# Side-chain swaps in a nanobody against an EthD domain-containing protein

The target, an EthD domain-containing protein: METVFVLYRSNSGDFRFDRDYFESVHLPLVRGAWARHGLVSSTAVYPAGEGDLVAVAVNEFRDRQAARDAFGSPESEEVMNDIVRYTDLTPSRLRGVSFTY

The starting binder, a nanobody (VHH): EVQLVESGGGLVQAGGSLRLSCAASGFTFSESMMGWYRQAPGKQRVVVASITKNGRTYYPDSVKGRFTISRDNAKNTVYLQMNSLKPEDTAVYYCAKYGGGAGGRAHWGQGTQVTVSS

This is the structural model for those sequences.
């Protein structure tokens, strides 16, 4: 499994992030676009405490190559063009390395 | 208690105009992002305009150029000017207040019906 976090940050407090659209429209769009490229799941996480992190999409891919294929795919254009419909924040990506003991 | 009361809906012919108003109370209006959503029967509620506390706006392509959101912080009121109305604009229109906690969920008004006849 390869985890890619899509992070939405703001340090101003003056931002648009539409949780309802993100959960009911954007994440299903991501699944529709990237399932063929090995996306296993896509989850919304909202930090509960103080800080500049507004929201996180947790994307689980079959492996690292699947994640690369998805982000580089033609289907990614629709995913990226949809961002403005729920947020004015610029997302960043963070690759996750898991440890199980 | 957050209260949002929409008004200004009604029946209008295609090509016509309406102005919706939303009177807000129970929160610091000047610090809140506000929006307008619509819901047609059997469809999902979707954003048609939003405005930040500093006046920055968003519109989806389906209404861009036809709809204008504005706010009056002195009156605790948000407006939606709807021009060049089309039958597909027929819906219940809801005022929305964003915020709370880490960007929490929106609060909604009761809605106002807009019906655009051909």
């Amino acid at each position: 499994m390869e985890t890619v976090f899509v992070l939405y940050r703001s340090n101003s407090g003056d931002f648009r992030f539409d949780r309802d659209y993100f959960e009911s429209v954007h994440l299903p769009l991501v699944r529709g676009a990237w399932a063929r490229h090995g996306l296993v799941s896509s989850t919304a996480v909202y930090p509960a405490g103080e800080g500049d992190l507004v929201a996180v999409a947790v994307n689980e891919f079959r492996d690292r190559q699947a994640a690369r294929d998805a982000f580089g795919s033609p289907e990614s254009e629709e995913v990226m063009n949809d961002i403005v419909r729920y947020t004015d924040l610029t997302p960043s990506r963070l690759r996750g390395v898991s440890f199980t003991y | 208690e957050v209260q949002l009361v929409e008004s200004g809906g009604g029946l209008v012919q295609a090509g016509g105009s309406l102005r919706l108003s939303c009177a807000a109370s129970g929160f610091t209006f000047s610090e809140s992002m506000m929006g307008w959503y619509r819901q047609a029967p059997g469809k999902q509620r979707v954003v048609v305009a939003s405005i930040t506390k500093n006046g920055r706006t968003y519109y989806p392509d389906s209404v861009k150029g036809r709809f204008t959101i504005s706010r009056d912080n002195a009156k605790n009121t948000v407006y939606l000017q709807m021009n060049s109305l089309k039958p597909e604009d027929t819906a219940v229109y809801y005022c929305a207040k964003y915020g709370g906690g880490a960007g929490g969920r929106a609060h909604w008004g009761q809605g106002t019906q807009v019906t655009v006849s051909s």

The site centres on a target loop carrying D14, F15, R16 and D18, and on the helix that follows, with R19, D20 and E23. Target V84, R85 and D88 lie alongside. The starting nanobody meets the loop mainly through CDR2, with help from CDR1 and the framework, while CDR3 reaches the helix.

Every structure and binding outcome here is a computed prediction, with no measurement behind it. Residues are numbered sequentially along each chain, not by an antibody scheme. Each trial alters the baseline, meaning the best design so far.

## Trial 1: M33Q/S50W/K53H/Y58M

Q: Does M33Q/S50W/K53H/Y58M weaken predicted binding?

A: Yes, it does. In the baseline, binder M33 and Y58 rest against target R16, binder S50 hydrogen-bonds to it, and binder K53 contacts target D14. The variant cannot be placed reliably. A bulky tryptophan in place of S50 may crowd that arginine, though any of the swaps could be responsible. The baseline stands.

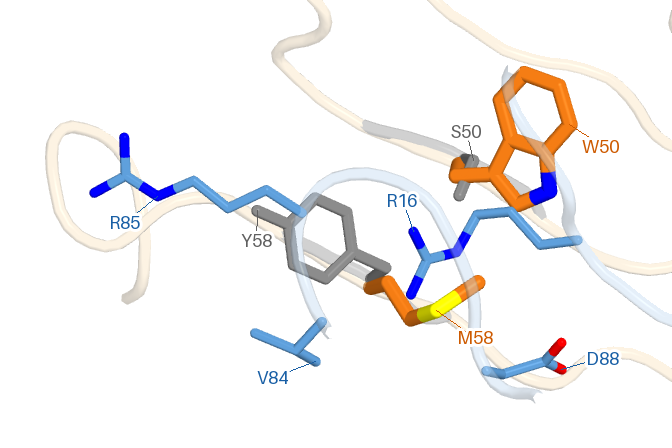
Y58M and S50W laid onto the baseline pose, with old side chains gray, new ones orange, and target R16, V84, R85 and D88 blue. Dashes in these pictures mark polar contacts in a single prediction; the discussion ignores those that don't recur across predictions.

## Trial 2: R105N

Q: Does R105N make this binder stickier to the target?

A: No, it is predicted to be less sticky. Binder R105, in CDR3, forms salt bridges with D20 and E23 on the target helix. Asparagine is short and neutral, so it probably cannot replace them. No dependable pose emerges, and the arginine stays.

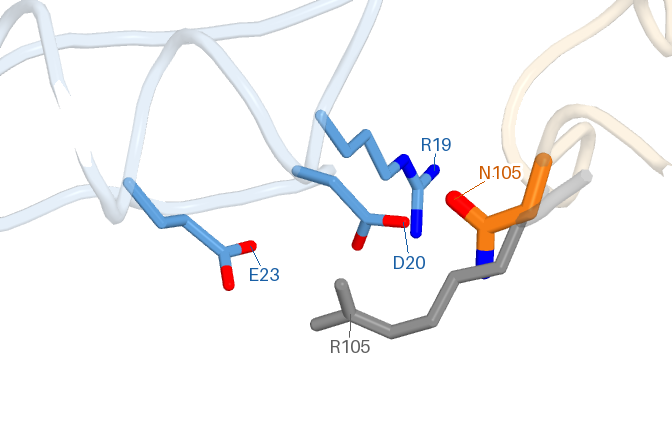
R105N beside target R19, D20 and E23.

## Trial 3: R105K

Q: Briefly: R105K and predicted binding?

A: The swap impairs it. Lysine keeps the positive charge that suits target D20 and E23, yet the binder's placement becomes uncertain. Charge alone seems insufficient: arginine's broad guanidinium group may span these carboxylates in a way that lysine's amine cannot. The baseline is unchanged.

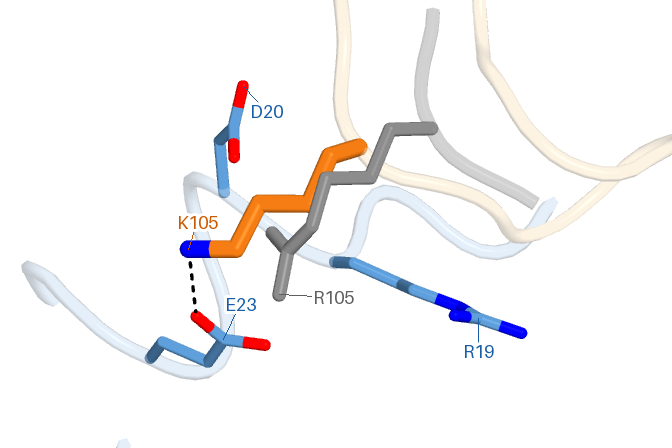
R105K with target R19, D20 and E23.

## Trial 4: R105Y

Q: Would R105Y hurt the binder's grip on the target?

A: Yes, it is expected to weaken binding. Tyrosine offers bulk and a hydroxyl but no charge to pair with target D20 and E23, which plausibly explains why the variant finds no clear pose. The starting design remains the baseline.

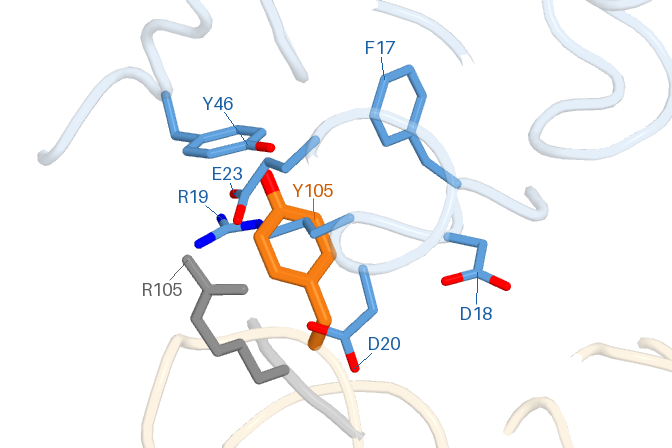
R105Y laid onto the baseline pose, near target D18, R19, D20 and E23.

## Trial 5: M33S/T57I

Q: If we swap in M33S/T57I, does the binder hold onto the target any differently?

A: Yes, it is predicted to hold on far better. In CDR1, binder M33 leans on target R16, whereas the smaller S33 hydrogen-bonds to the backbone of target F15. Binder position 57, in CDR2, makes no lasting contact as either residue.

Other contacts shift too. Binder V47 now meets target R85, and binder T52 meets target F15. Binder N54 bonds to target D14 through its backbone instead of its side chain, and binder Y98 leaves target D18. Serine may let the target loop settle closer, but neither swap is tested alone. Both enter the baseline.

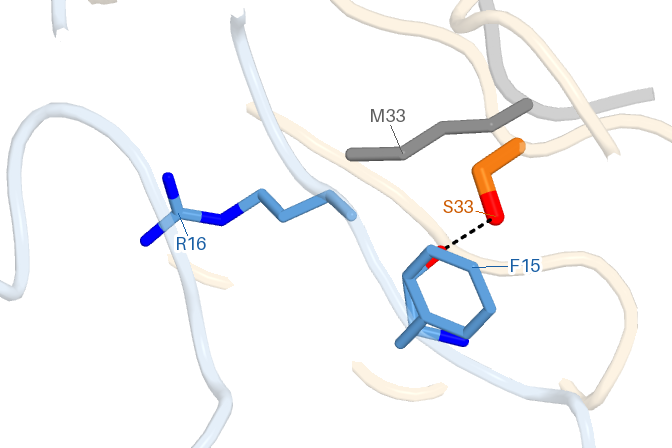
M33S beside target F15 and R16.

## Trial 6: S50D/R105H

Q: Does S50D/R105H weaken predicted binding?

A: Yes, severely. Binder S50 hydrogen-bonds to target R16, while binder R105 lies against target R19 and pairs with target D20 and E23. Aspartate might seem a natural partner for an arginine, but it arrives with a shorter, mostly neutral histidine that probably forfeits those salt bridges. The pose is unresolved, the effects cannot be separated, and neither swap is kept.

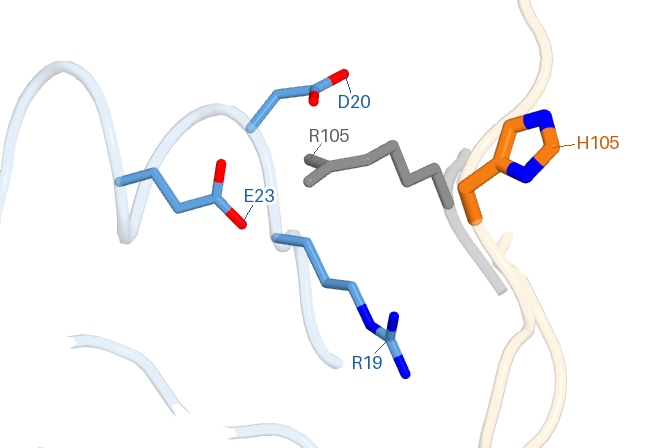
R105H laid onto the baseline pose, with target R19, D20 and E23.

## Trial 7: Y58W/R105K

Q: Does Y58W/R105K make this binder stickier?

A: No, it is computed to be much less sticky. Binder Y58 sits against target R16 and V84, where tryptophan may be too large, although there is no trustworthy pose to check. R105K is already unfavorable alone in trial 3, so the larger ring need not be at fault. Both are dropped.

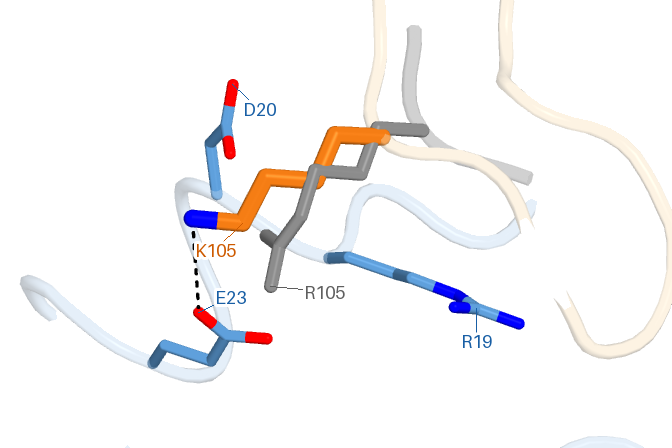
R105K near target R19, D20 and E23.

## Trial 8: N54Y/R56N/G103D/R105E

Q: Briefly: N54Y/R56N/G103D/R105E and predicted binding?

A: The combination greatly impairs it. Binder N54 and R56 both engage target D14, and the arginine also pairs with target D88. Binder G103 only grazes target R19. The swaps remove salt-bridging arginines and put acids near target D20 and E23, so charge repulsion is a reasonable suspect. The variant has no settled placement, and the baseline holds.

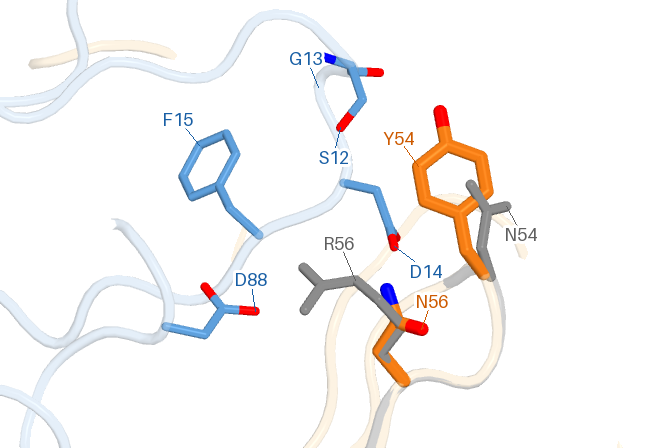
R56N and N54Y laid onto the baseline pose, near target G13, D14, F15 and D88.

## Trial 9: Y98K/G104N

Q: Would Y98K/G104N hurt the binder's grip?

A: Yes, predicted binding falls sharply. In this baseline, binder Y98 lies against target R16, and binder G104 brushes target R19. Lysine would bring positive charge up to an arginine, while asparagine may restrict a loop that needs glycine's flexibility. Without a reliable pose these remain guesses. Neither swap is carried forward.

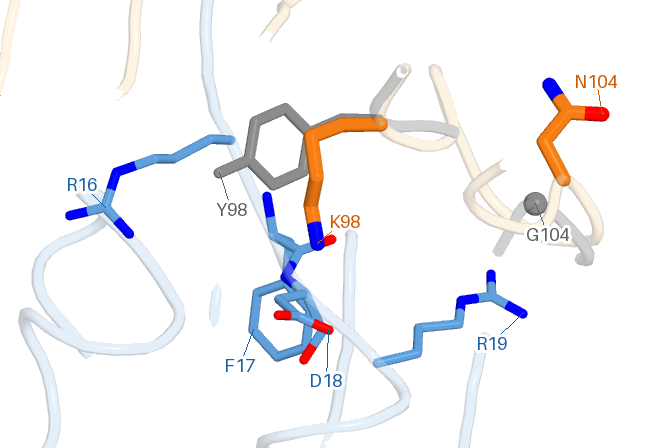
Y98K and G104N laid onto the baseline pose, with target R16, F17, D18 and R19.

## Trial 10: T52V/R56H

Q: With T52V/R56H swapped in, does the binder hold on any differently?

A: Yes, it is predicted to lose much of its hold. Binder T52 hydrogen-bonds to target D14, and valine has a similar shape without the hydroxyl. Binder R56 forms salt bridges with target D14 and D88, which histidine is unlikely to maintain. The new contacts are uncertain, but both swaps plausibly deprive the same aspartate of partners. The baseline stays.

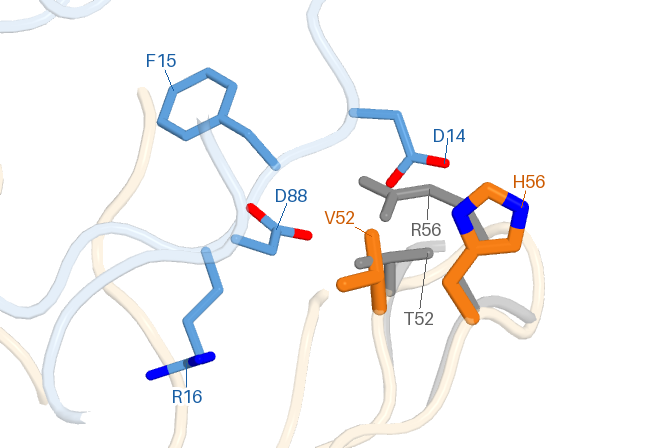
T52V and R56H with target D14, F15, R16 and D88.

## Trial 11: N54S

Q: Does N54S weaken predicted binding?

A: No, it strengthens it. Binder N54 rests on target D14 and bonds to it through the binder backbone. S54 keeps that bond and adds one from its hydroxyl, although binder T52 no longer packs against the aspartate. The shorter side chain appears to put a hydrogen-bond donor at a more suitable distance. N54S joins the baseline.

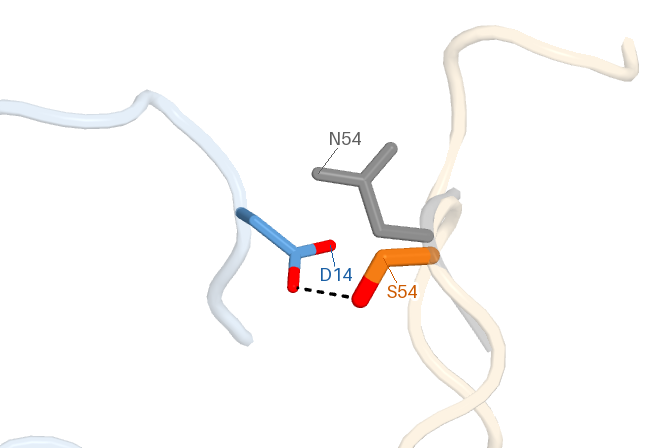
N54S beside target D14.

## Trial 12: S54D/Y58H/G101E/R105G

Q: Does S54D/Y58H/G101E/R105G make the binder stickier?

A: No, it is modelled as far less sticky. S54D puts an acid where serine bonds to target D14, and R105G removes the side chain that pairs with target D20 and E23. Y58H makes the ring beside target R16 and V84 smaller and more polar, and G101E adds charge near target F15. Mismatched charges probably contribute, though no firm pose confirms this. All are discarded.

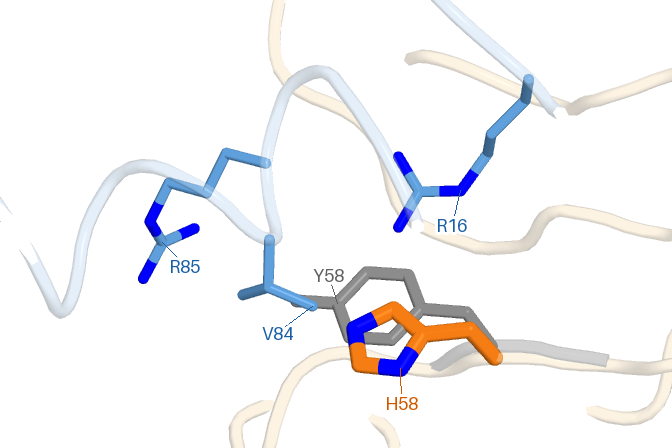
Y58H laid onto the baseline pose, near target R16, V84 and R85.

## Trial 13: S33D/I57T/Y58F/G101R

Q: Briefly: S33D/I57T/Y58F/G101R and predicted binding?

A: It suffers badly. Binder S33 hydrogen-bonds to the backbone of target F15, and aspartate, lacking serine's donor hydroxyl, may lose that bond. Among the other binder residues, I57 has no consistent contact, Y58 lies on target R16 and V84, and G101 skims target F15. With the variant's placement unclear, no single swap can be blamed. The baseline is retained.

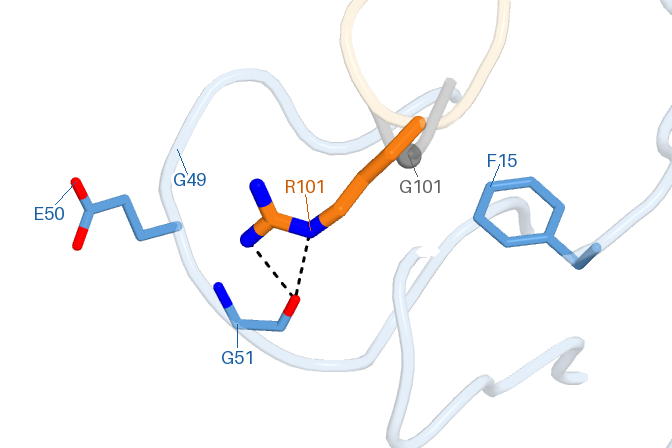
G101R with target F15, G49, E50 and G51.

## Trial 14: S33R/Y98H

Q: Would S33R/Y98H hurt the binder's grip?

A: Yes, it is expected to weaken binding greatly. S33R replaces the small partner of the target F15 backbone with a long cation, which may crowd the loop or repel target R16. Y98H shrinks the ring lying against that same arginine. No convincing pose results, and both swaps are set aside.

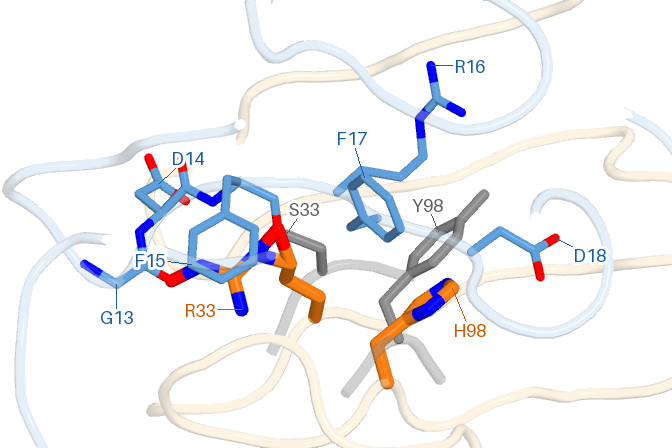
S33R and Y98H beside the target loop from G13 to D18.

## Trial 15: R56H/R105P

Q: If we swap in R56H/R105P, does the binder hold on any differently?

A: Yes, its predicted hold is far weaker. Binder R56 pairs with target D14 and D88, and binder R105 with target D20 and E23. Both acidic patches probably lose their partners, and proline may also distort CDR3. The complex is poorly defined, and the baseline is unchanged.

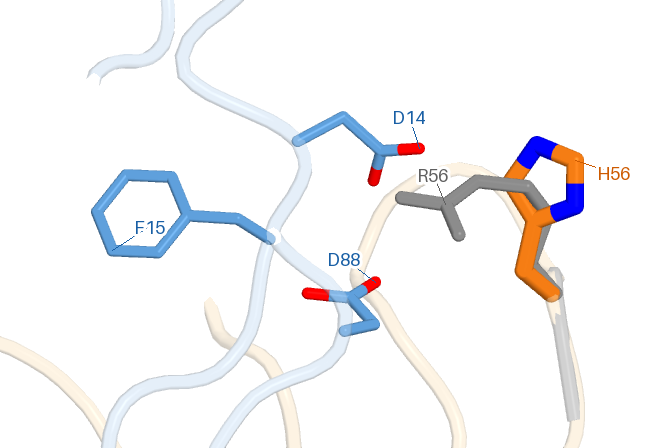
R56H laid onto the baseline pose, with target D14, F15 and D88.

## Trial 16: E31D/Y58F/G99P/G101R

Q: Does E31D/Y58F/G99P/G101R weaken predicted binding?

A: No, it strengthens it. Where binder G101 hardly reaches target F15, R101 hydrogen-bonds to the backbones of target S10, N11 and G51 and forms a salt bridge with target D52. Binder F58 keeps tyrosine's packing against target R16 and V84, suggesting that the hydroxyl is dispensable. Binder P99 only brushes target F15 and F17, and binder position 31 has no stable contact before or after. Elsewhere, the backbone of binder G104 gains a bond to target R19, while binder Y37 loses its packing on target D18.

The new arginine is the most visible explanation, but it is never tested alone, and Y58F and G101R also appear in trial 13. Their company evidently matters: perhaps binder S33 must be kept, or proline helps orient CDR3. All four swaps are carried forward.

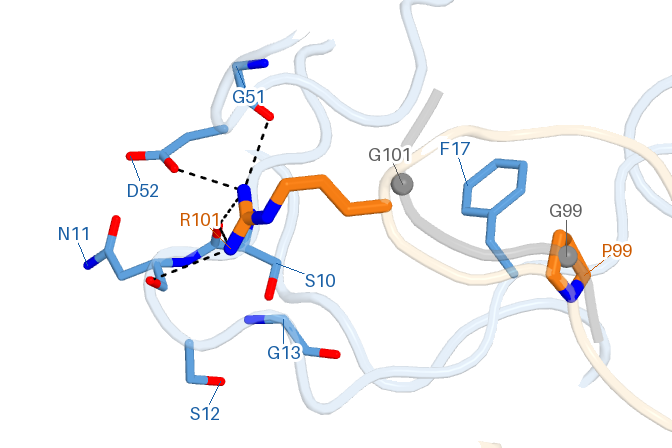
G101R and G99P with target S10, N11, F17, G51 and D52.

## The resulting design

The best design overall carries E31D/M33S/N54S/T57I/Y58F/G99P/G101R. It is predicted to bind far better than the start, with a confidently modelled interface.

Its sequence: EVQLVESGGGLVQAGGSLRLSCAASGFTFSDSSMGWYRQAPGKQRVVVASITKSGRIFYPDSVKGRFTISRDNAKNTVYLQMNSLKPEDTAVYYCAKYPGRAGGRAHWGQGTQVTVSS

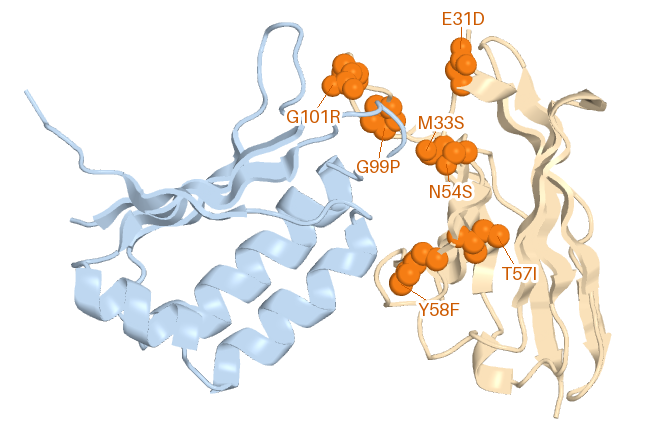
The whole final complex, with the target pale blue, the binder pale orange, and side chains that differ from the start as orange spheres.

## What this target wants from a binder

The predictions favor arginines facing the target's acids: binder R56 at target D14 and D88, binder R105 at target D20 and E23, and, in a suitable context, binder R101 at target D52. The evidence is firmest at binder position 105, where even lysine falls short.

Along the target loop, they favor small hydroxyl side chains: binder S33 at the target F15 backbone, binder T52 and S54 at target D14, and binder S50 at target R16. Aromatic rings at binder positions 58 and 98 cover that arginine, with either phenylalanine or tyrosine fitting at 58.

The predictions disfavor replacing the salt-bridging arginines, placing like charges together, and crowding binder positions 33 and 50. The last two cautions are less certain, because they rest on swaps made in combination.